Q: What chemical problem does a nanobody face at this site on the glucosaminidase domain-containing protein from Holdemania?

A: The mostly helical surface mixes aliphatic and aromatic side chains with polar and acidic ones. A binder must fit its shape while compensating any polar group it strips of water. The structures and outcomes here are computed, so statements about binding describe modelled interface quality, unsupported by experiment.

Q: The target sequence is: MALLELAEEYSISPIYAVAVFVLESGWGSSSAWLAKHNPAGIRCGDRYCTYSTATDGLRRMFEIMADYYGNGLTTVAQQRSLWSEAEDTDLIVQLMEQLAEEKETWN

The starting nanobody is: QLQLVESGGGLVQAGGSMRLSCAASGSIVLDSMGWHRQAPGKQRELVAAIMGRVIHYDDSVKGRFTISRDNTKNTVYLQMNSLKVEDTAVYYCARVAFLETDHETYWGQGTQVTVSS

Structure prediction before any mutation:
Amino acid sequence: MALLELAEEYSISPIYAVAVFVLESGWGSSSAWLAKHNPAGIRCGDRYCTYSTATDGLRRMFEIMADYYGNGLTTVAQQRSLWSEAEDTDLIVQLMEQLAEEKETWN
Amino acid sequence: QLQLVESGGGLVQAGGSMRLSCAASGSIVLDSMGWHRQAPGKQRELVAAIMGRVIHYDDSVKGRFTISRDNTKNTVYLQMNSLKVEDTAVYYCARVAFLETDHETYWGQGTQVTVSS
Repeated sequence: MALLELAEEYSISPIYAVAVFVLESGWGSSSAWLAKHNPAGIRCGDRYCTYSTATDGLRRMFEIMADYYGNGLTTVAQQRSLWSEAEDTDLIVQLMEQLAEEKETWN
Repeated sequence: QLQLVESGGGLVQAGGSMRLSCAASGSIVLDSMGWHRQAPGKQRELVAAIMGRVIHYDDSVKGRFTISRDNTKNTVYLQMNSLKVEDTAVYYCARVAFLETDHETYWGQGTQVTVSS
């Protein structure tokens, strides 16, 4: 539950947060995620940062998202343009739409 | 603990079809589910993934493989058609469960698919 708990802690849409995780971690398969708990591919110098737990890596991802909101970047397009060198706003929105449909069935 | 059980692998002639199944030990509604494969001496590679209705395929299998899910059985399927010798590998189911875990990727034990010429 760490991802959803972190979304609440940082006041970030859980639907957006799950979509970002899925895209950034390669549907959970990227080597940075699997070997280093680093879903967002955050760099520590010349290497990807390594986190002790999945929660630690997820927290760092949320810190970045929260910082963007704190700087006034309140739309998906604004955040993705800073986060990603490749335009991925349409894919993020598609994922968010599907997750929103599934979230209604959560309850 | 999250558990994944793959089934459906085996030997098949080139051009044939096979369906793999992956049964999960809990609800997969909010999960990112996927199939990966690893040929001898090669790195494990993503074959297909599904979250909700959003689906991703590796270019090498697009048009031949179909991933699907049955939420009532907590099961993900990989329908493999027009199989080629190069599809020979151990196929692994992968799961990231956002509601029940520390969000680690969990792997099944794998099922062997062998495509003979």

Numbering is sequential along each chain, with no antibody scheme. Each round mutates the template, meaning the best binder so far. What does H56Y in CDR2 do?

A: Predicted affinity is about the same. Neither version has a reliable modelled position on the target, so there are no contacts to compare.

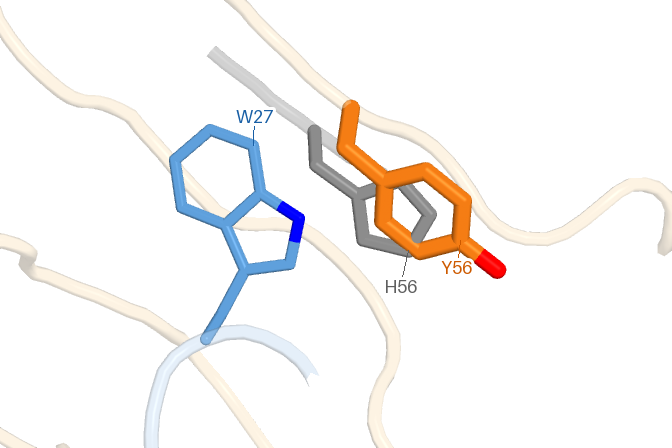
H56Y is shown with target W27, with the old side chain gray, the new one orange and the target blue. In every panel, a dashed line is a polar contact in that particular model; a bond that most other predictions lack is treated as absent in the text.

Q: And T105Y in CDR3?

A: It is expected to be a weaker binder. Its placement is still uncertain, so contacts cannot explain the loss.

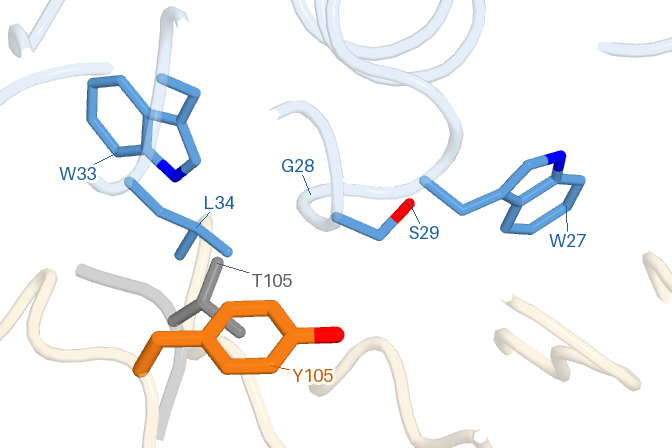
T105Y is shown with target W27, S29, W33 and L34.

Q: What about V54A/F98I/E100D, spanning CDR2 and CDR3?

A: Predicted affinity hardly moves. Shrinking these side chains gives no dependable binding geometry, and the start remains the template.

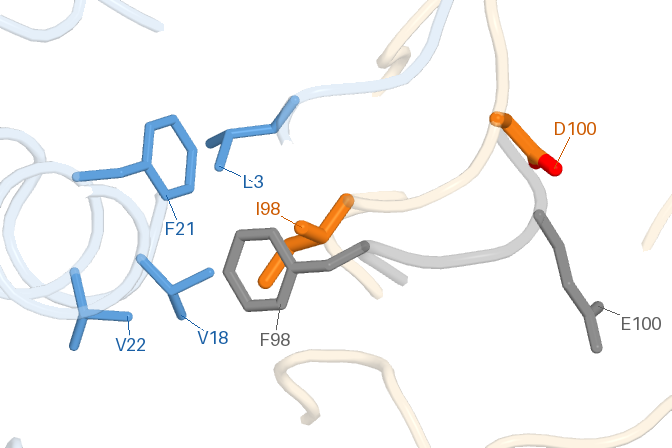
F98I/E100D is shown with target L3, V18, F21 and V22.

Q: How does S32I in CDR1 fare?

A: It is predicted to bind far more tightly and becomes the template. With serine the nanobody has no settled placement; now it does, with I32 against target F21 and W27. A branched hydrocarbon probably covers these rings much better than a small hydroxyl-bearing side chain can.

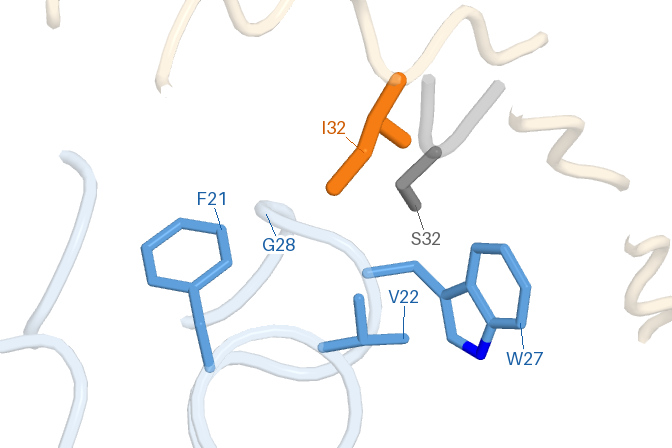
S32I is shown with target F21, V22, W27 and G28.

Q: What happens with H56Y/E100P/H103I?

A: Predicted affinity is similar, so the template stays. Binder Y56 lies against target W27, as histidine does. In CDR3, E100 only grazes target M1 and A2, whereas P100 has a backbone hydrogen bond to A2. Binder I103 keeps target L58 but trades histidine's other contacts, including a hydrogen bond to target T55, for F21 and W33. Elsewhere CDR1 gains packing while binder R53 loses a salt bridge to target E102, so gains and losses may cancel.

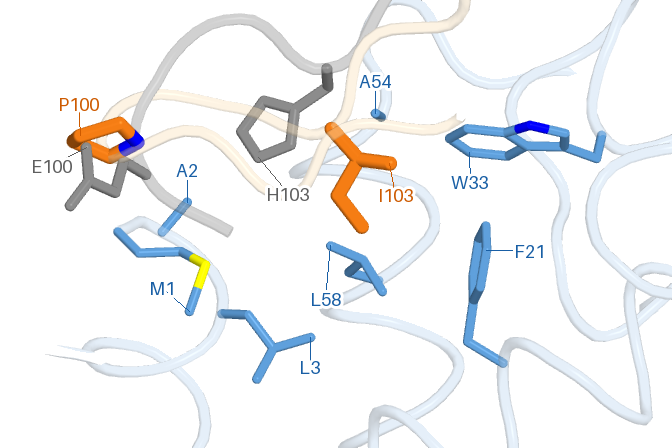
E100P/H103I is shown with target A2, F21, W33 and L58.

Q: And M51L/I55T/H103V?

A: This is expected to be a much stronger binder, and all three mutations enter the template. In CDR2, M51 touches target V18, V22 and L99, while L51 sits against target L95 and L99. Binder position 55 only brushes target W27 either way. Of histidine's partners, binder V103 keeps just target L58. Binder I32 also reaches target V22, and binder R53 forms a salt bridge with target E101. Compact aliphatic groups may seat the loops better, but no single mutation can take the credit.

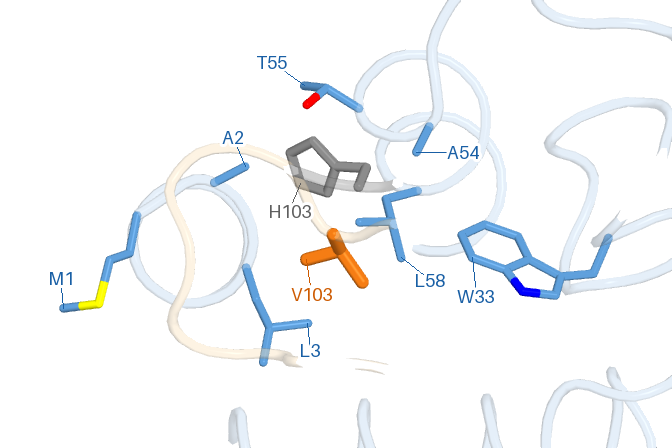
H103V is shown with target M1, A2, A54, T55 and L58.

Q: What does E100P do alone?

A: It is expected to reduce affinity. Neither residue makes much contact, but binder F98 and L99 lose target L3 and L4, even as binder D102 gains hydrogen bonds to target T55. Proline restricts the backbone and may displace its neighbours in this version of CDR3.

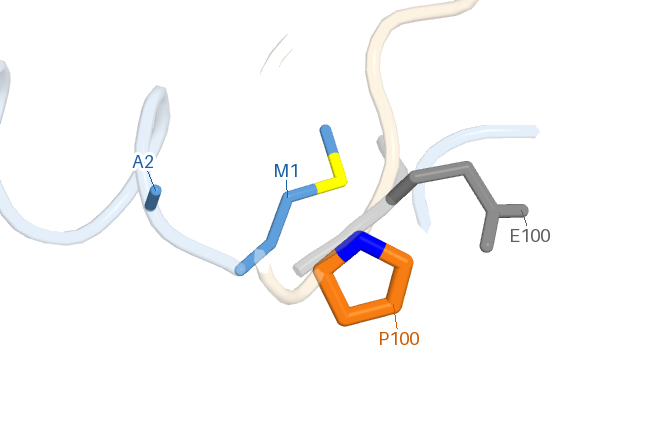
E100P is shown with target M1 and A2.

Q: And in the combination H56K/E100P/D102T?

A: Predicted affinity is lower than the template's. Binder K56 still meets target W27, P100 gains a backbone hydrogen bond to target A2, and T102 is as peripheral as the aspartate it replaces. Despite some new CDR3 contacts, binder L99 again loses target L4, and binder E104 loses its hydrogen bond to target H37. Proline may contribute, given the previous round.

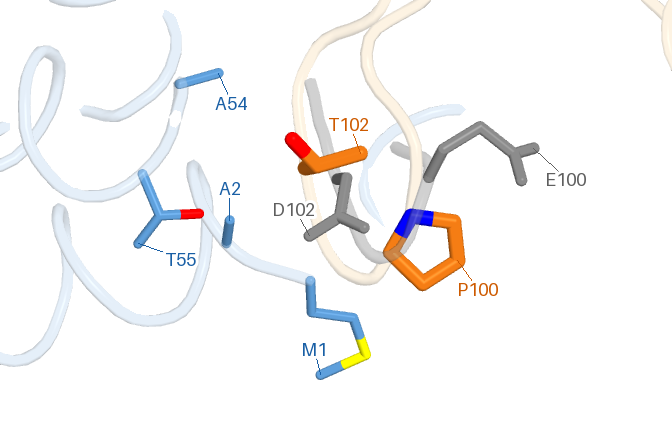
E100P/D102T is shown with target M1, A2, A54 and T55.

Q: What about R53S in CDR2?

A: It is predicted to bind about as tightly, and the template keeps arginine. Serine also hydrogen-bonds to target Q98 but gives up the packing there and the salt bridge to target E101. That charge pair may be worth little, as is common where water competes.

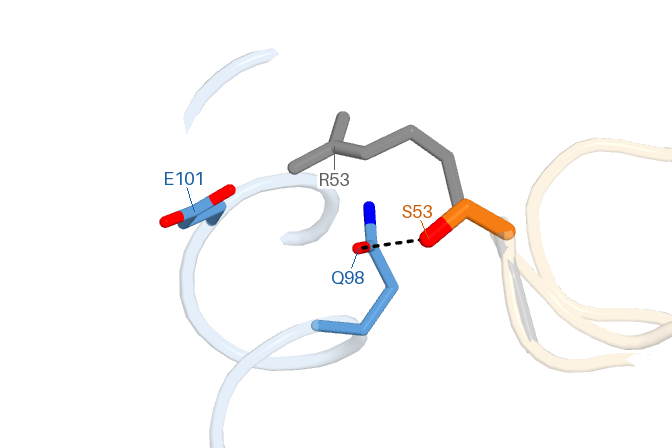
R53S is shown with target Q98 and E101.

Q: How does I32F compare?

A: It is predicted to bind more weakly. Isoleucine touches target F21, V22 and W27; phenylalanine keeps the latter two but exchanges F21 for G28. Both are hydrophobic, so shape probably makes the difference.

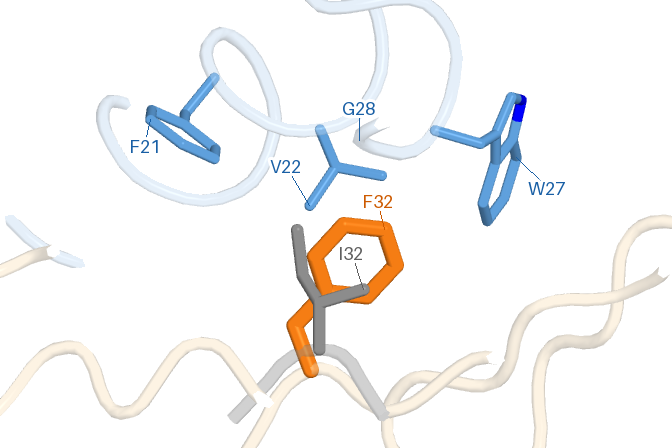
I32F is shown with target F21, V22, W27 and G28.

Q: What comes of L30M/F98K/L99Y?

A: Predicted affinity is far lower. In CDR1, M30 keeps target W106 and adds M1 and L4. Binder K98 swaps phenylalanine's packing against target L3, V18 and F21 for a salt bridge to E5. Binder Y99 finds no lasting partner, where leucine meets target M1, L4 and W106. Lost nonpolar contact in CDR3 is a plausible cause, though the mutations are not separated.

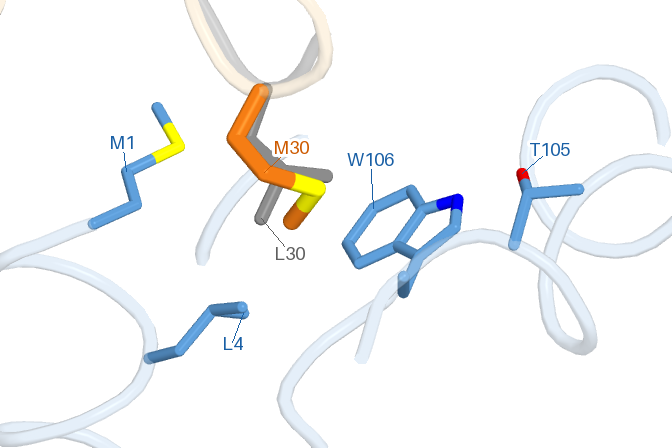
L30M is shown with target M1, L4, T105 and W106, with the old binder overlaid on the new pose.

Q: And R53T/H56Y/T105F?

A: It is expected to be a weaker binder. Binder T53 trades target Q98 and E101 for a hydrogen bond to E102, while binder Y56 keeps target W27. Binder F105 retains target L34 and adds G28, but lacks threonine's hydrogen bond to W33. The bond from binder E104 to target H37 also disappears. These polar losses may matter, but this round cannot assign blame.

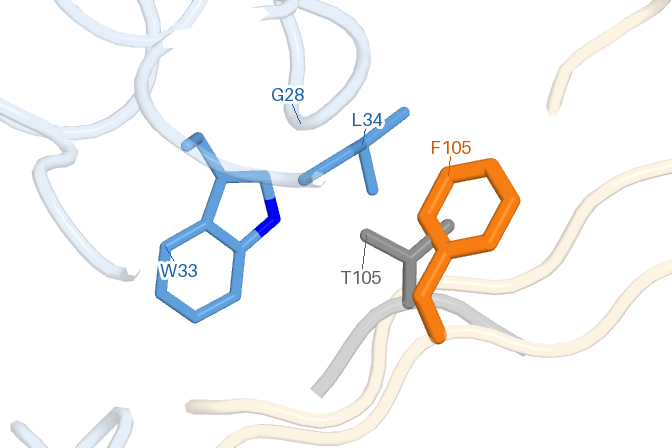
T105F is shown with target G28, W33 and L34.

Q: What does L30V do?

A: It is expected to enhance affinity and joins the template. Leucine rests only on target W106, whereas valine touches target L99, E102, T105 and W106. The shorter side chain may let CDR1 settle closer, outweighing contacts lost elsewhere, such as binder F98 with target L3.

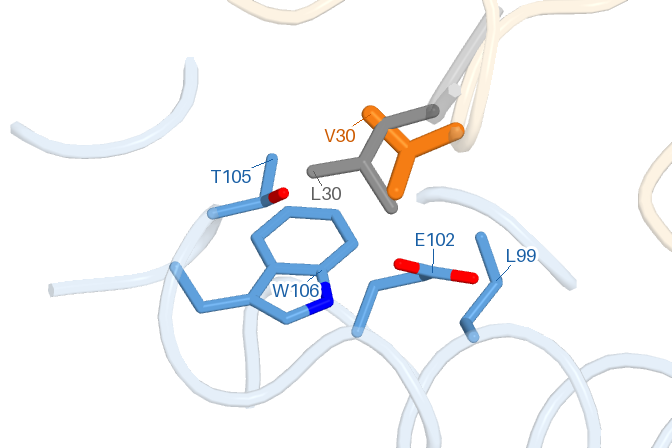
L30V is shown with target L99, E102, T105 and W106.

Q: What about F98M?

A: It is predicted to bind far more weakly. Both residues touch target V18 and F21, so the partners alone do not explain it. A flexible chain may fill this space less well than a flat, rigid ring, and binder V30 also loses target L99 and E102.

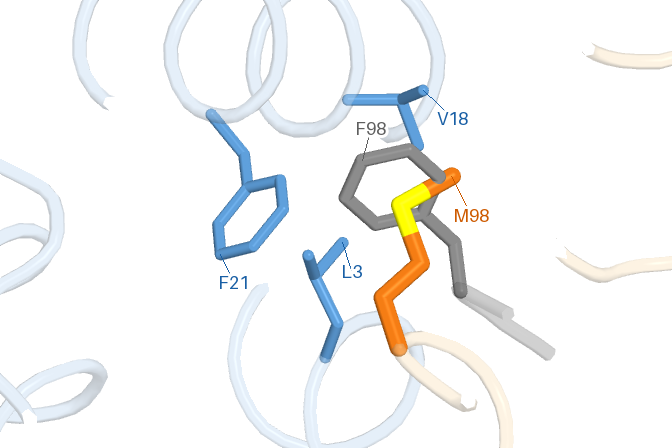
F98M is shown with target L3, V18 and F21.

Q: And L51W?

A: Predicted affinity is much lower. Tryptophan keeps leucine's partners, target L95 and L99, and adds V18 and V22. However, binder V30, L99 and V103 lose target E102, T105 and W33, respectively. The bulky ring may gain local contact at the expense of the other loops' fit.

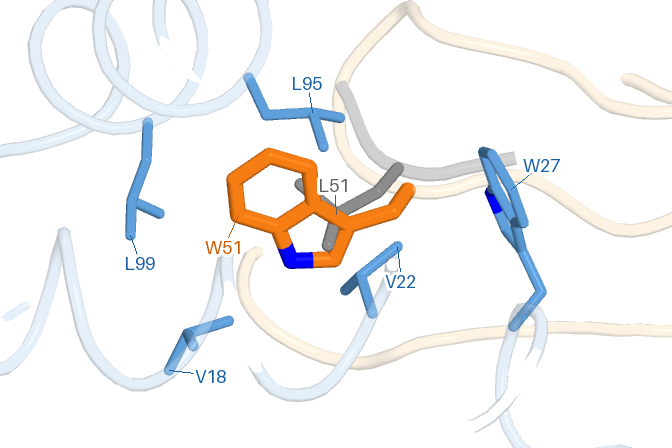
L51W is shown with target V18, V22, L95 and L99.

Q: What does H56Y do on the present template?

A: It is expected to leave affinity essentially unchanged, so histidine stays. Either ring lies against target W27, and tyrosine's hydroxyl apparently adds little.

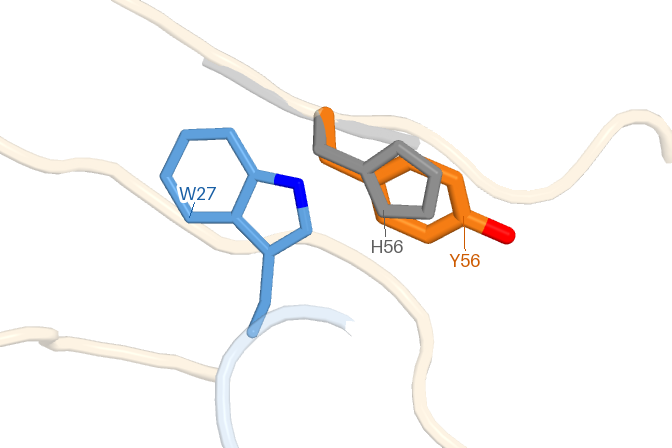
H56Y is shown with target W27.

Q: And R53L?

A: Predicted affinity is again comparable, and the template stands. Leucine preserves the packing and backbone hydrogen bond with target Q98 while losing the salt bridge to E101. As with serine, the charge seems dispensable.

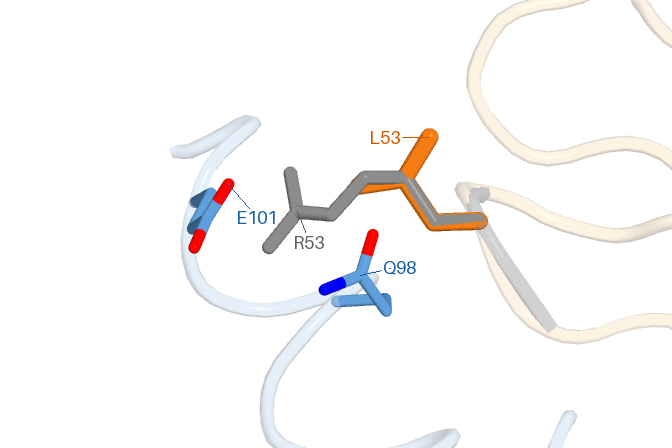
R53L is shown with target Q98 and E101.

Q: Which design ranks highest overall?

A: The one carrying L30V/S32I/M51L/I55T/H103V, which has a confidently modelled interface and is predicted to bind far more tightly than the start.

Its sequence is: QLQLVESGGGLVQAGGSMRLSCAASGSIVVDIMGWHRQAPGKQRELVAAILGRVTHYDDSVKGRFTISRDNTKNTVYLQMNSLKVEDTAVYYCARVAFLETDVETYWGQGTQVTVSS

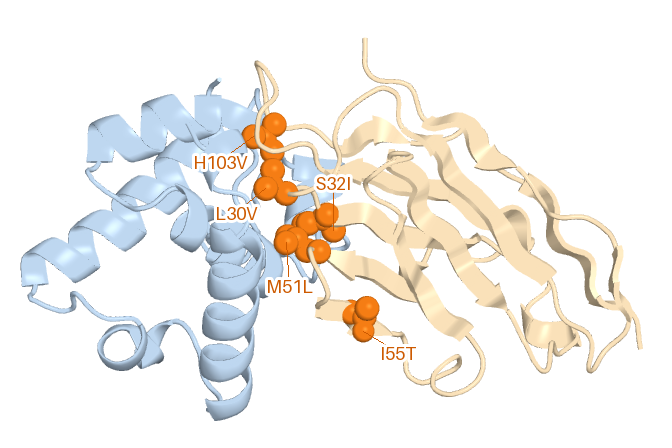
The whole complex shows the target in pale blue and the binder in pale orange, with side chains that differ from the start as orange spheres.

Q: So what does this target want from a binder?

A: The predictions favor hydrophobic side chains of closely matched shape: isoleucine at binder position 32 against target F21, V22 and W27, valine at 30 beside target W106, leucine at 51 against target L95 and L99, and phenylalanine at 98 over target V18 and F21.

With support only from combined mutations, they also favor leucine at binder position 99, valine at 103, and threonine at 105 to hydrogen-bond with target W33. Binder position 53 tolerates serine or leucine, and 56 accepts either histidine or tyrosine.

They argue against bulky aromatics at binder positions 32, 51 and probably 105, methionine in place of the ring at 98, and proline on its own at 100.